User: The target is an RNA polymerase sigma-70 factor from Carboxylicivirga, or possibly one domain of it. Where does this 83-residue minibinder sit?

Target: MKDNKEVLIVSQLIDGDEKAVAWIVSNYRLRLLNFIQQSLPKEEDVESLVQEVFLIIWNKRKTLKQDASLEAFIFTVARNLMIDHMRKLIRQRKYIEETIASSQDIDDSTVESIEYKEVEQQVFKCIDELPAKGREIFILNKIEGMSYRAIAQMLGISEHTVNAHMYNSTKFLKNNLKELICLLIVLLVAG

Starting binder: DDDELEEIKKEIAKAIIEDLAKQIRKIAKANGIDDSKAEAKIAEIDEALDGGGATLDDFLEYIIILLVLLAEMRKKAAEKRRR

In silico complex, binder last:
Amino acid sequence: MKDNKEVLIVSQLIDGDEKAVAWIVSNYRLRLLNFIQQSLPKEEDVESLVQEVFLIIWNKRKTLKQDASLEAFIFTVARNLMIDHMRKLIRQRKYIEETIASSQDIDDSTVESIEYKEVEQQVFKCIDELPAKGREIFILNKIEGMSYRAIAQMLGISEHTVNAHMYNSTKFLKNNLKELICLLIVLLVAG
Amino acid sequence: DDDELEEIKKEIAKAIIEDLAKQIRKIAKANGIDDSKAEAKIAEIDEALDGGGATLDDFLEYIIILLVLLAEMRKKAAEKRRR
């Protein structure tokens, strides 16, 4: 249910009362910093994007309906700003890659690439949360390339049991790493 | 709007997959590590993506596999240097 204070803030925002933006800054700045910081690697970029969110909220105030969720409006603006920022960086990266490719990358060892170390740590943390047997079977199959039959023989279990562990482990990783997609997007774009 | 976001995520996910494959190959070549298993996995992922029906969940799975493989390659490279 909507907070009565938020209903007042929406009304004030629509009416062009700058006190509404001041209240939003006071109550949402830290949440927006945390949301965007999880998506961006540099803190100074986060501060600038948060400030831009508040400017966009003010500029888009006339699109807001009285019965709208203030929280949904604020985070929709933040998400769309991040998407637009990422599109710009993707275009810049594609231009650089095309320029390098056309110059025949004989010394490709000097080309900077994205460092995935922080993302790798999050993935391994999630893998470490798997039950030990499921984790072992996932690594043997997906990384070492062992068949279900070979794993079953090695571990003294049925192929059906190997399949069940793989299903559960893969499902767990997908469910717990969905939000990591947003982080990977930002890391690729910022790199 | 939701369709546009999903398309951007897929485009970025594909770029990440291609970059991870390049880094895995680079580490293997630079350190003389047998990359036949890694190339087989990369080829399997490329074939699955060429099928055209991959969902965002499929791209996520492929990125996870390649990140773990990249980390294992780095561990193998570090072990080989210490020998």

Expert: Mainly against target helices spanning Y116 to E144 and T170 to V189, where nonpolar side chains lie among charged ones. The binder faces them chiefly with its first and third helices. All structures and outcomes here come from predictions, not from measured affinities.

User: Is predicted binding weaker or stronger with E61Y/I65F/L70I?

Expert: Weaker, so the start remains the working design. Binder E61 forms salt bridges with target K142 and K174, I65 rests against K142, and L70 only grazes the target. Lost charge or added bulk could hurt, but the mutant has no reliable placement to tell us.

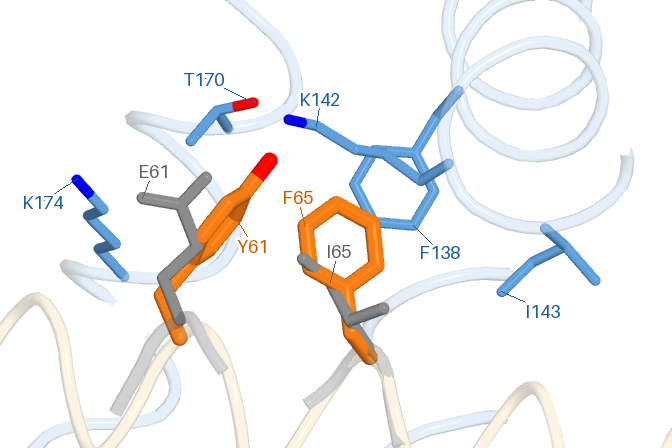
E61Y/I65F overlaid on the earlier pose near target K142 and K174, with old side chains gray, new ones orange and target residues blue. Only one of the repeated predictions is pictured each time, with dashes for its possible hydrogen bonds; some don't hold up in repeat predictions, and the text doesn't count them.

User: Would you class A71L as enhancing, reducing or neutral for predicted affinity?

Expert: Neutral, and it is not kept. Leucine retains alanine's contact with target F124 and reaches I127, but the binder shifts and its I16 leaves target L184. Gain and loss may cancel.

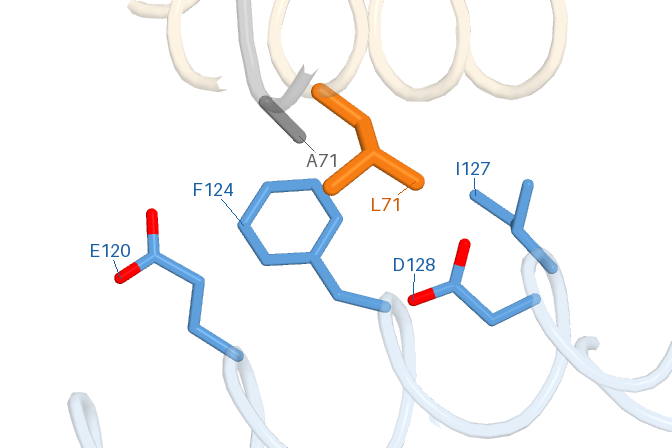
A71L beside target F124 and I127.

User: In which direction does D57E/E61A move predicted binding?

Expert: Neither way, so the working design stands. Alanine gives up the salt bridges at 61, while the longer E57 settles against target K174 and binder D2 pairs with target R79. Those contacts may compensate.

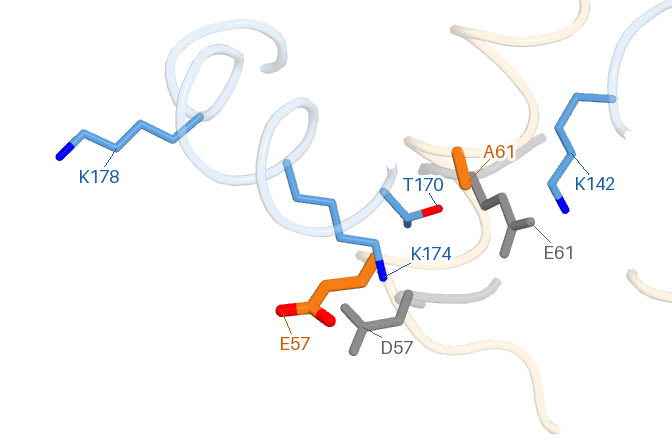
D57E/E61A near target K142 and K174.

User: What would you anticipate from E4D/L5I/E61D?

Expert: A predicted decline, and the mutant is dropped. Binder E4 pairs with target R87 and E61 with the two lysines, while L5 merely brushes target I83. Aspartate keeps the charge with less reach, a possible cause, though no dependable pose emerges.

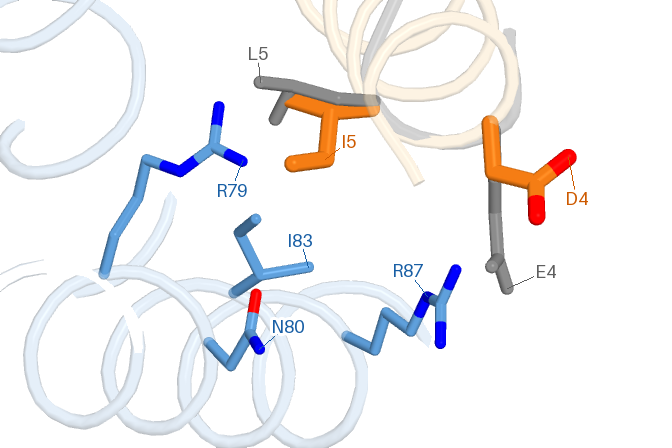
E4D/L5I overlaid on the earlier pose near target I83 and R87.

User: Weaker or stronger with I12N?

Expert: Stronger in the prediction, and it becomes the working design. Isoleucine lies against target I90 and I185. In a shifted pose, asparagine hydrogen-bonds to the backbone of I185 and touches I185, L188 and V189, while binder A13 and I64 gain nonpolar contacts. The polar amide seems to favor a closer seat along this helix.

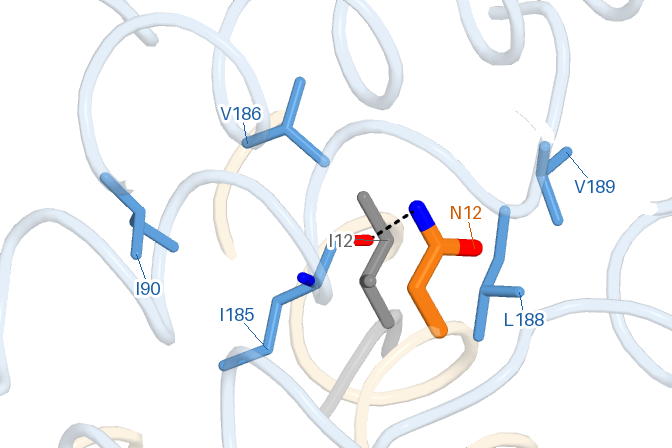
I12N among target I90, I185, L188 and V189.

User: How would you classify K22R/I64Y/L69N?

Expert: As strongly affinity-reducing in the model, so it is discarded. Binder K22 has no lasting contact, but I64 nestles among target L173, K174, L177 and I181, and L69 meets I143. Tyrosine may crowd the first spot and asparagine suit the second poorly, but without a credible pose this is inference.

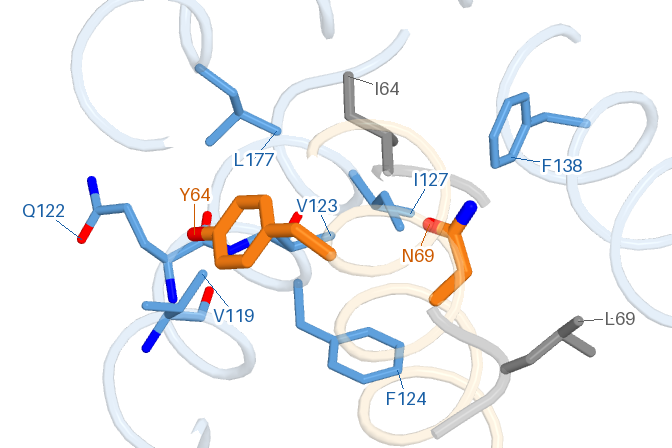
I64Y/L69N overlaid on the earlier pose, with target F124, F138 and L177.

User: Which way does binding go with D19R/L60E/V68I?

Expert: Downward, by prediction, and the working design stays. Binder D19 hydrogen-bonds to target Y116, L60 touches K178 and I181, and V68 meets I127, F138 and I143. Reversing one charge and putting another beside I181 could both cost, but the mutant's placement is too uncertain to assign blame.

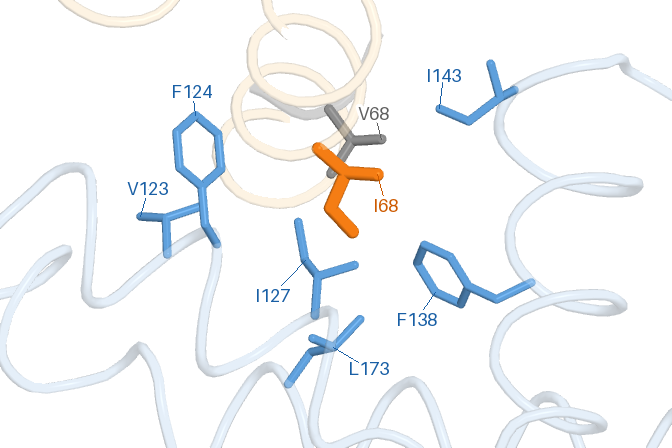
V68I near target I127, F138 and I143.

User: If you tried I64V, what would you expect?

Expert: A decline in predicted binding, so isoleucine stays. Valine is just one carbon smaller, yet the model no longer places the binder with confidence. The hollow by target L173, L177 and I181 probably needs isoleucine's fuller shape.

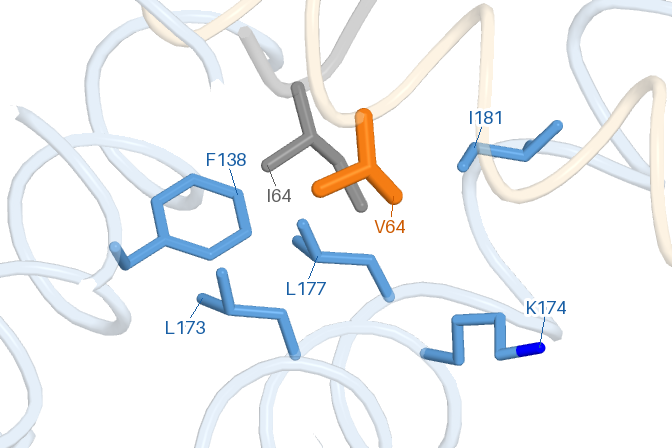
I64V amid target L173, K174, L177 and I181.

User: Is Q23F/V68L weaker or stronger?

Expert: Neither, as modelled, and it is set aside. Position 23 trades target Y116 for S113, and leucine at 68 adds V123 to valine's nonpolar partners. The shifted pose also brings binder E72 near target E144, where repulsion may offset any gain.

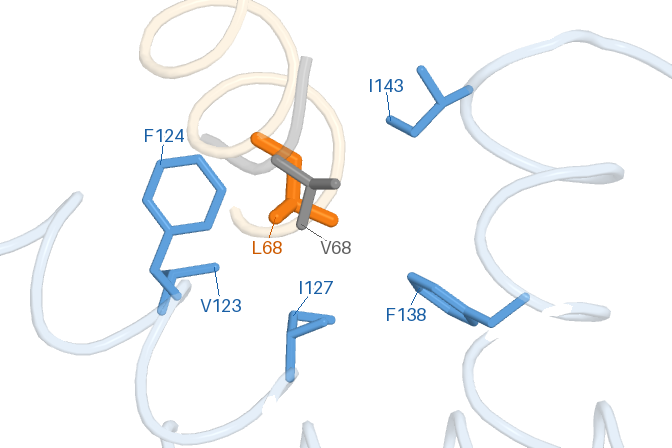
V68L beside target V123, I127, F138 and I143.

User: Enhancing, reducing or neutral for K41Q/K75R?

Expert: Predicted to enhance affinity, giving a new working design. Binder K41 sits near the likewise positive target K142, whereas neutral glutamine just skims N141 and K142. K75 has no steady partner, but arginine lies against target F124 as the pose adjusts. Either relieved repulsion or the new contact could be responsible.

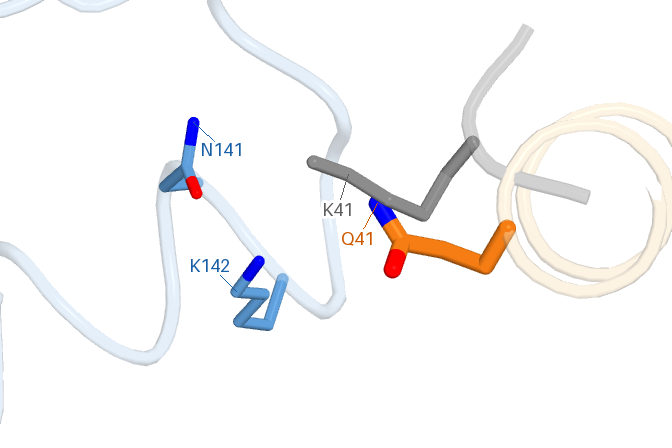
K41Q near target N141 and K142.

User: What direction does binding take with A13Y/I16V/L70F?

Expert: Upward in the prediction, and all three changes carry forward. Tyrosine keeps alanine's contact with target I185, and the smaller V16 still meets L184, I185 and L188. Position 70 now touches Y116 and V119 instead of Y116 and E120. The binder resettles, bringing its D19 to target L188 and its A71 to V123, while N12 loses its hydrogen bond. Better nonpolar fit is plausible, but no single change can claim it.

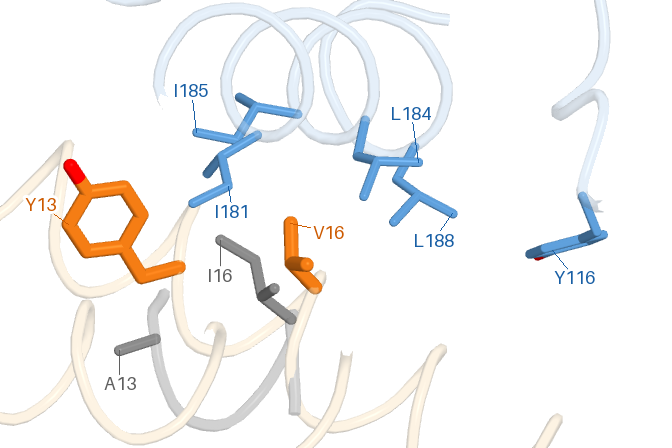
A13Y/I16V beside target L184, I185 and L188.

User: What do you anticipate for Y13E/L60F/R75H?

Expert: A steep predicted decline, so none is kept. Binder Y13, L60 and R75 lie against target I185, K174 and F124, respectively. Glutamate puts charge by a nonpolar surface, phenylalanine adds bulk and histidine shortens reach. No trustworthy pose shows which matters.

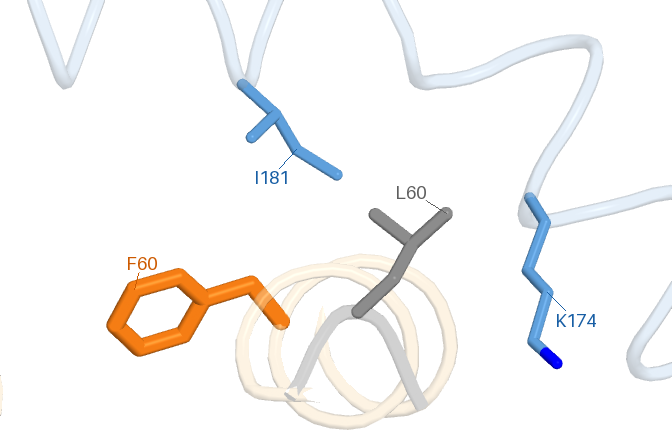
L60F overlaid on the earlier pose near target K174 and I181.

User: Weaker or stronger with I8H/Y13F?

Expert: Weaker, the model says, leaving the working design unchanged. Histidine loses isoleucine's contact with target Q38, while phenylalanine still touches I185. Either that loss or the missing tyrosine hydroxyl could matter.

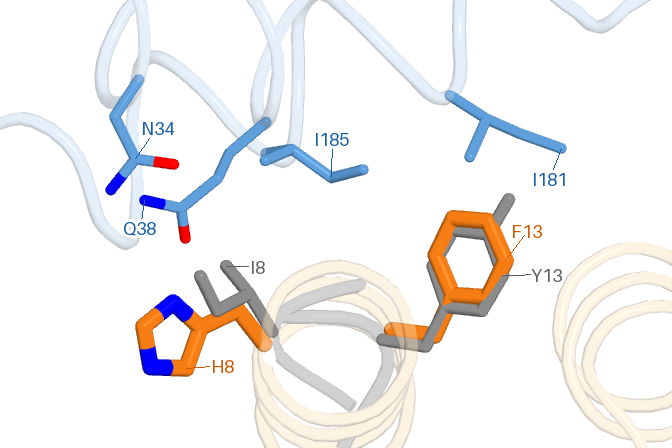
I8H/Y13F near target Q38 and I185.

User: How does V16Y classify?

Expert: As sharply reducing predicted affinity, so valine stays. Tyrosine still touches target I185 and L188 but loses L184. Binder I8, N12 and F70 also lose target Q38, I185 and V119, respectively. The ring seems too large here, disturbing the fit well beyond its own position.

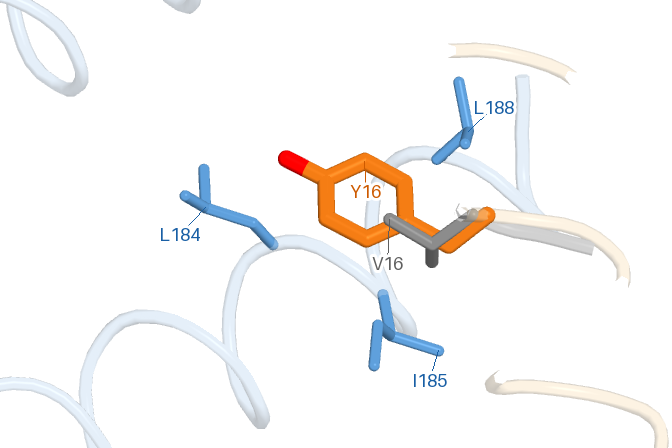
V16Y by target L184, I185 and L188, with the old binder overlaid on the new pose.

User: Which direction for Y13F/E61R?

Expert: Far downward in predicted binding, and it is dropped. F13 retains target I185. Arginine at 61 keeps T170 but loses glutamate's salt bridge to K174, placing positive charge near that lysine. The reversal is the likelier cause, although Y13F is never tested alone.

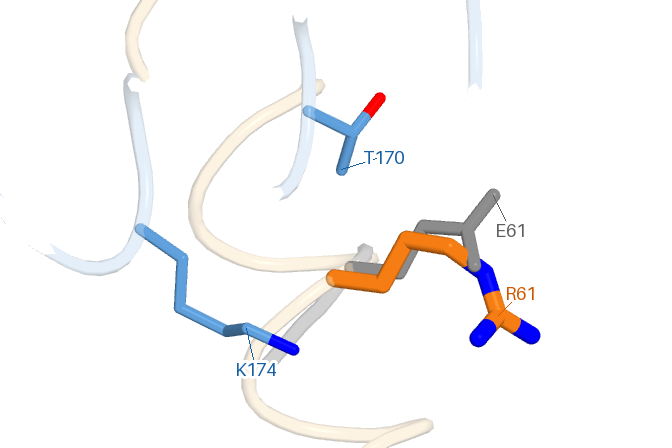
E61R near target T170 and K174.

User: What would you expect of E72Y/R74Y?

Expert: A predicted improvement, and both changes are kept. Binder E72 touches only target I143, whereas tyrosine also covers F124 and I139. Y74 gives up arginine's salt bridge to target E120 but lies along Y116, K117 and E120. Binder R75 takes over that bridge, and L67 reaches target L180. Together, the rings appear to cover more nonpolar surface while the charge pairing survives.

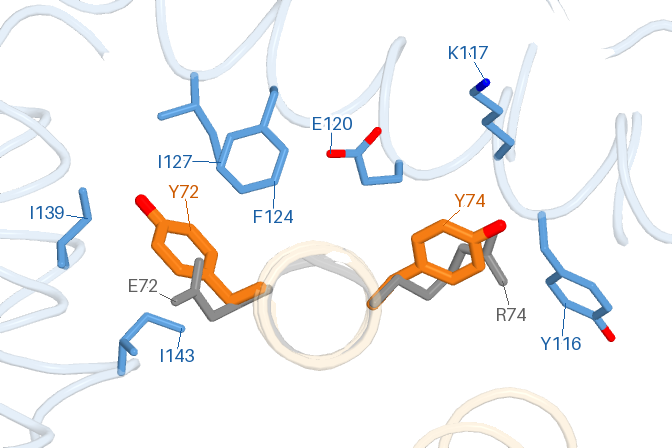
E72Y/R74Y near target Y116, E120, F124 and I143, with the old binder overlaid on the new pose.

User: Which design comes out best overall?

Expert: That one, carrying I12N/A13Y/I16V/K41Q/L70F/E72Y/R74Y/K75R. It is predicted to bind far better than the start, with a confidently modelled interface.

Final binder: DDDELEEIKKENYKAVIEDLAKQIRKIAKANGIDDSKAEAQIAEIDEALDGGGATLDDFLEYIIILLVLFAYMYRKAAEKRRR

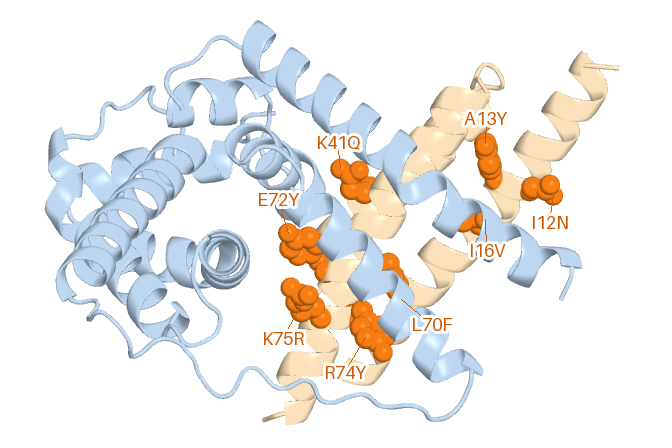
The whole final complex, with the target pale blue, the binder pale orange and side chains that differ from the start as orange spheres.

User: What does this target want from a binder?

Expert: The predictions favor a well-fitted nonpolar core on the third helix. Binder I64 meets target L173 and L177, binder I63 and L67 meet I181, and binder V68 meets I127, F138 and I143. Leucine appears tolerated at 68 and 71, without a net gain. Aromatic rings at 70, 72 and 74 suit the target surface around Y116, F124 and I143, though each arrives alongside other changes.

On the first helix, they favor asparagine at 12, tyrosine at 13 and a compact aliphatic side chain at 16, all facing target I185 and its neighbors. Around the core, they favor acids at 57 and 61 for target K174, arginine at 75 for E120 and F124, and a neutral residue at 41 near K142. The acid at 61 is not indispensable, since alanine is tolerated together with D57E.

The clearest predicted liabilities are tyrosine at 16 and shrinking 64 to valine. Positive charge at 61, bulk at 64 and replacing Y13 also look best avoided, though that evidence comes only from combined changes.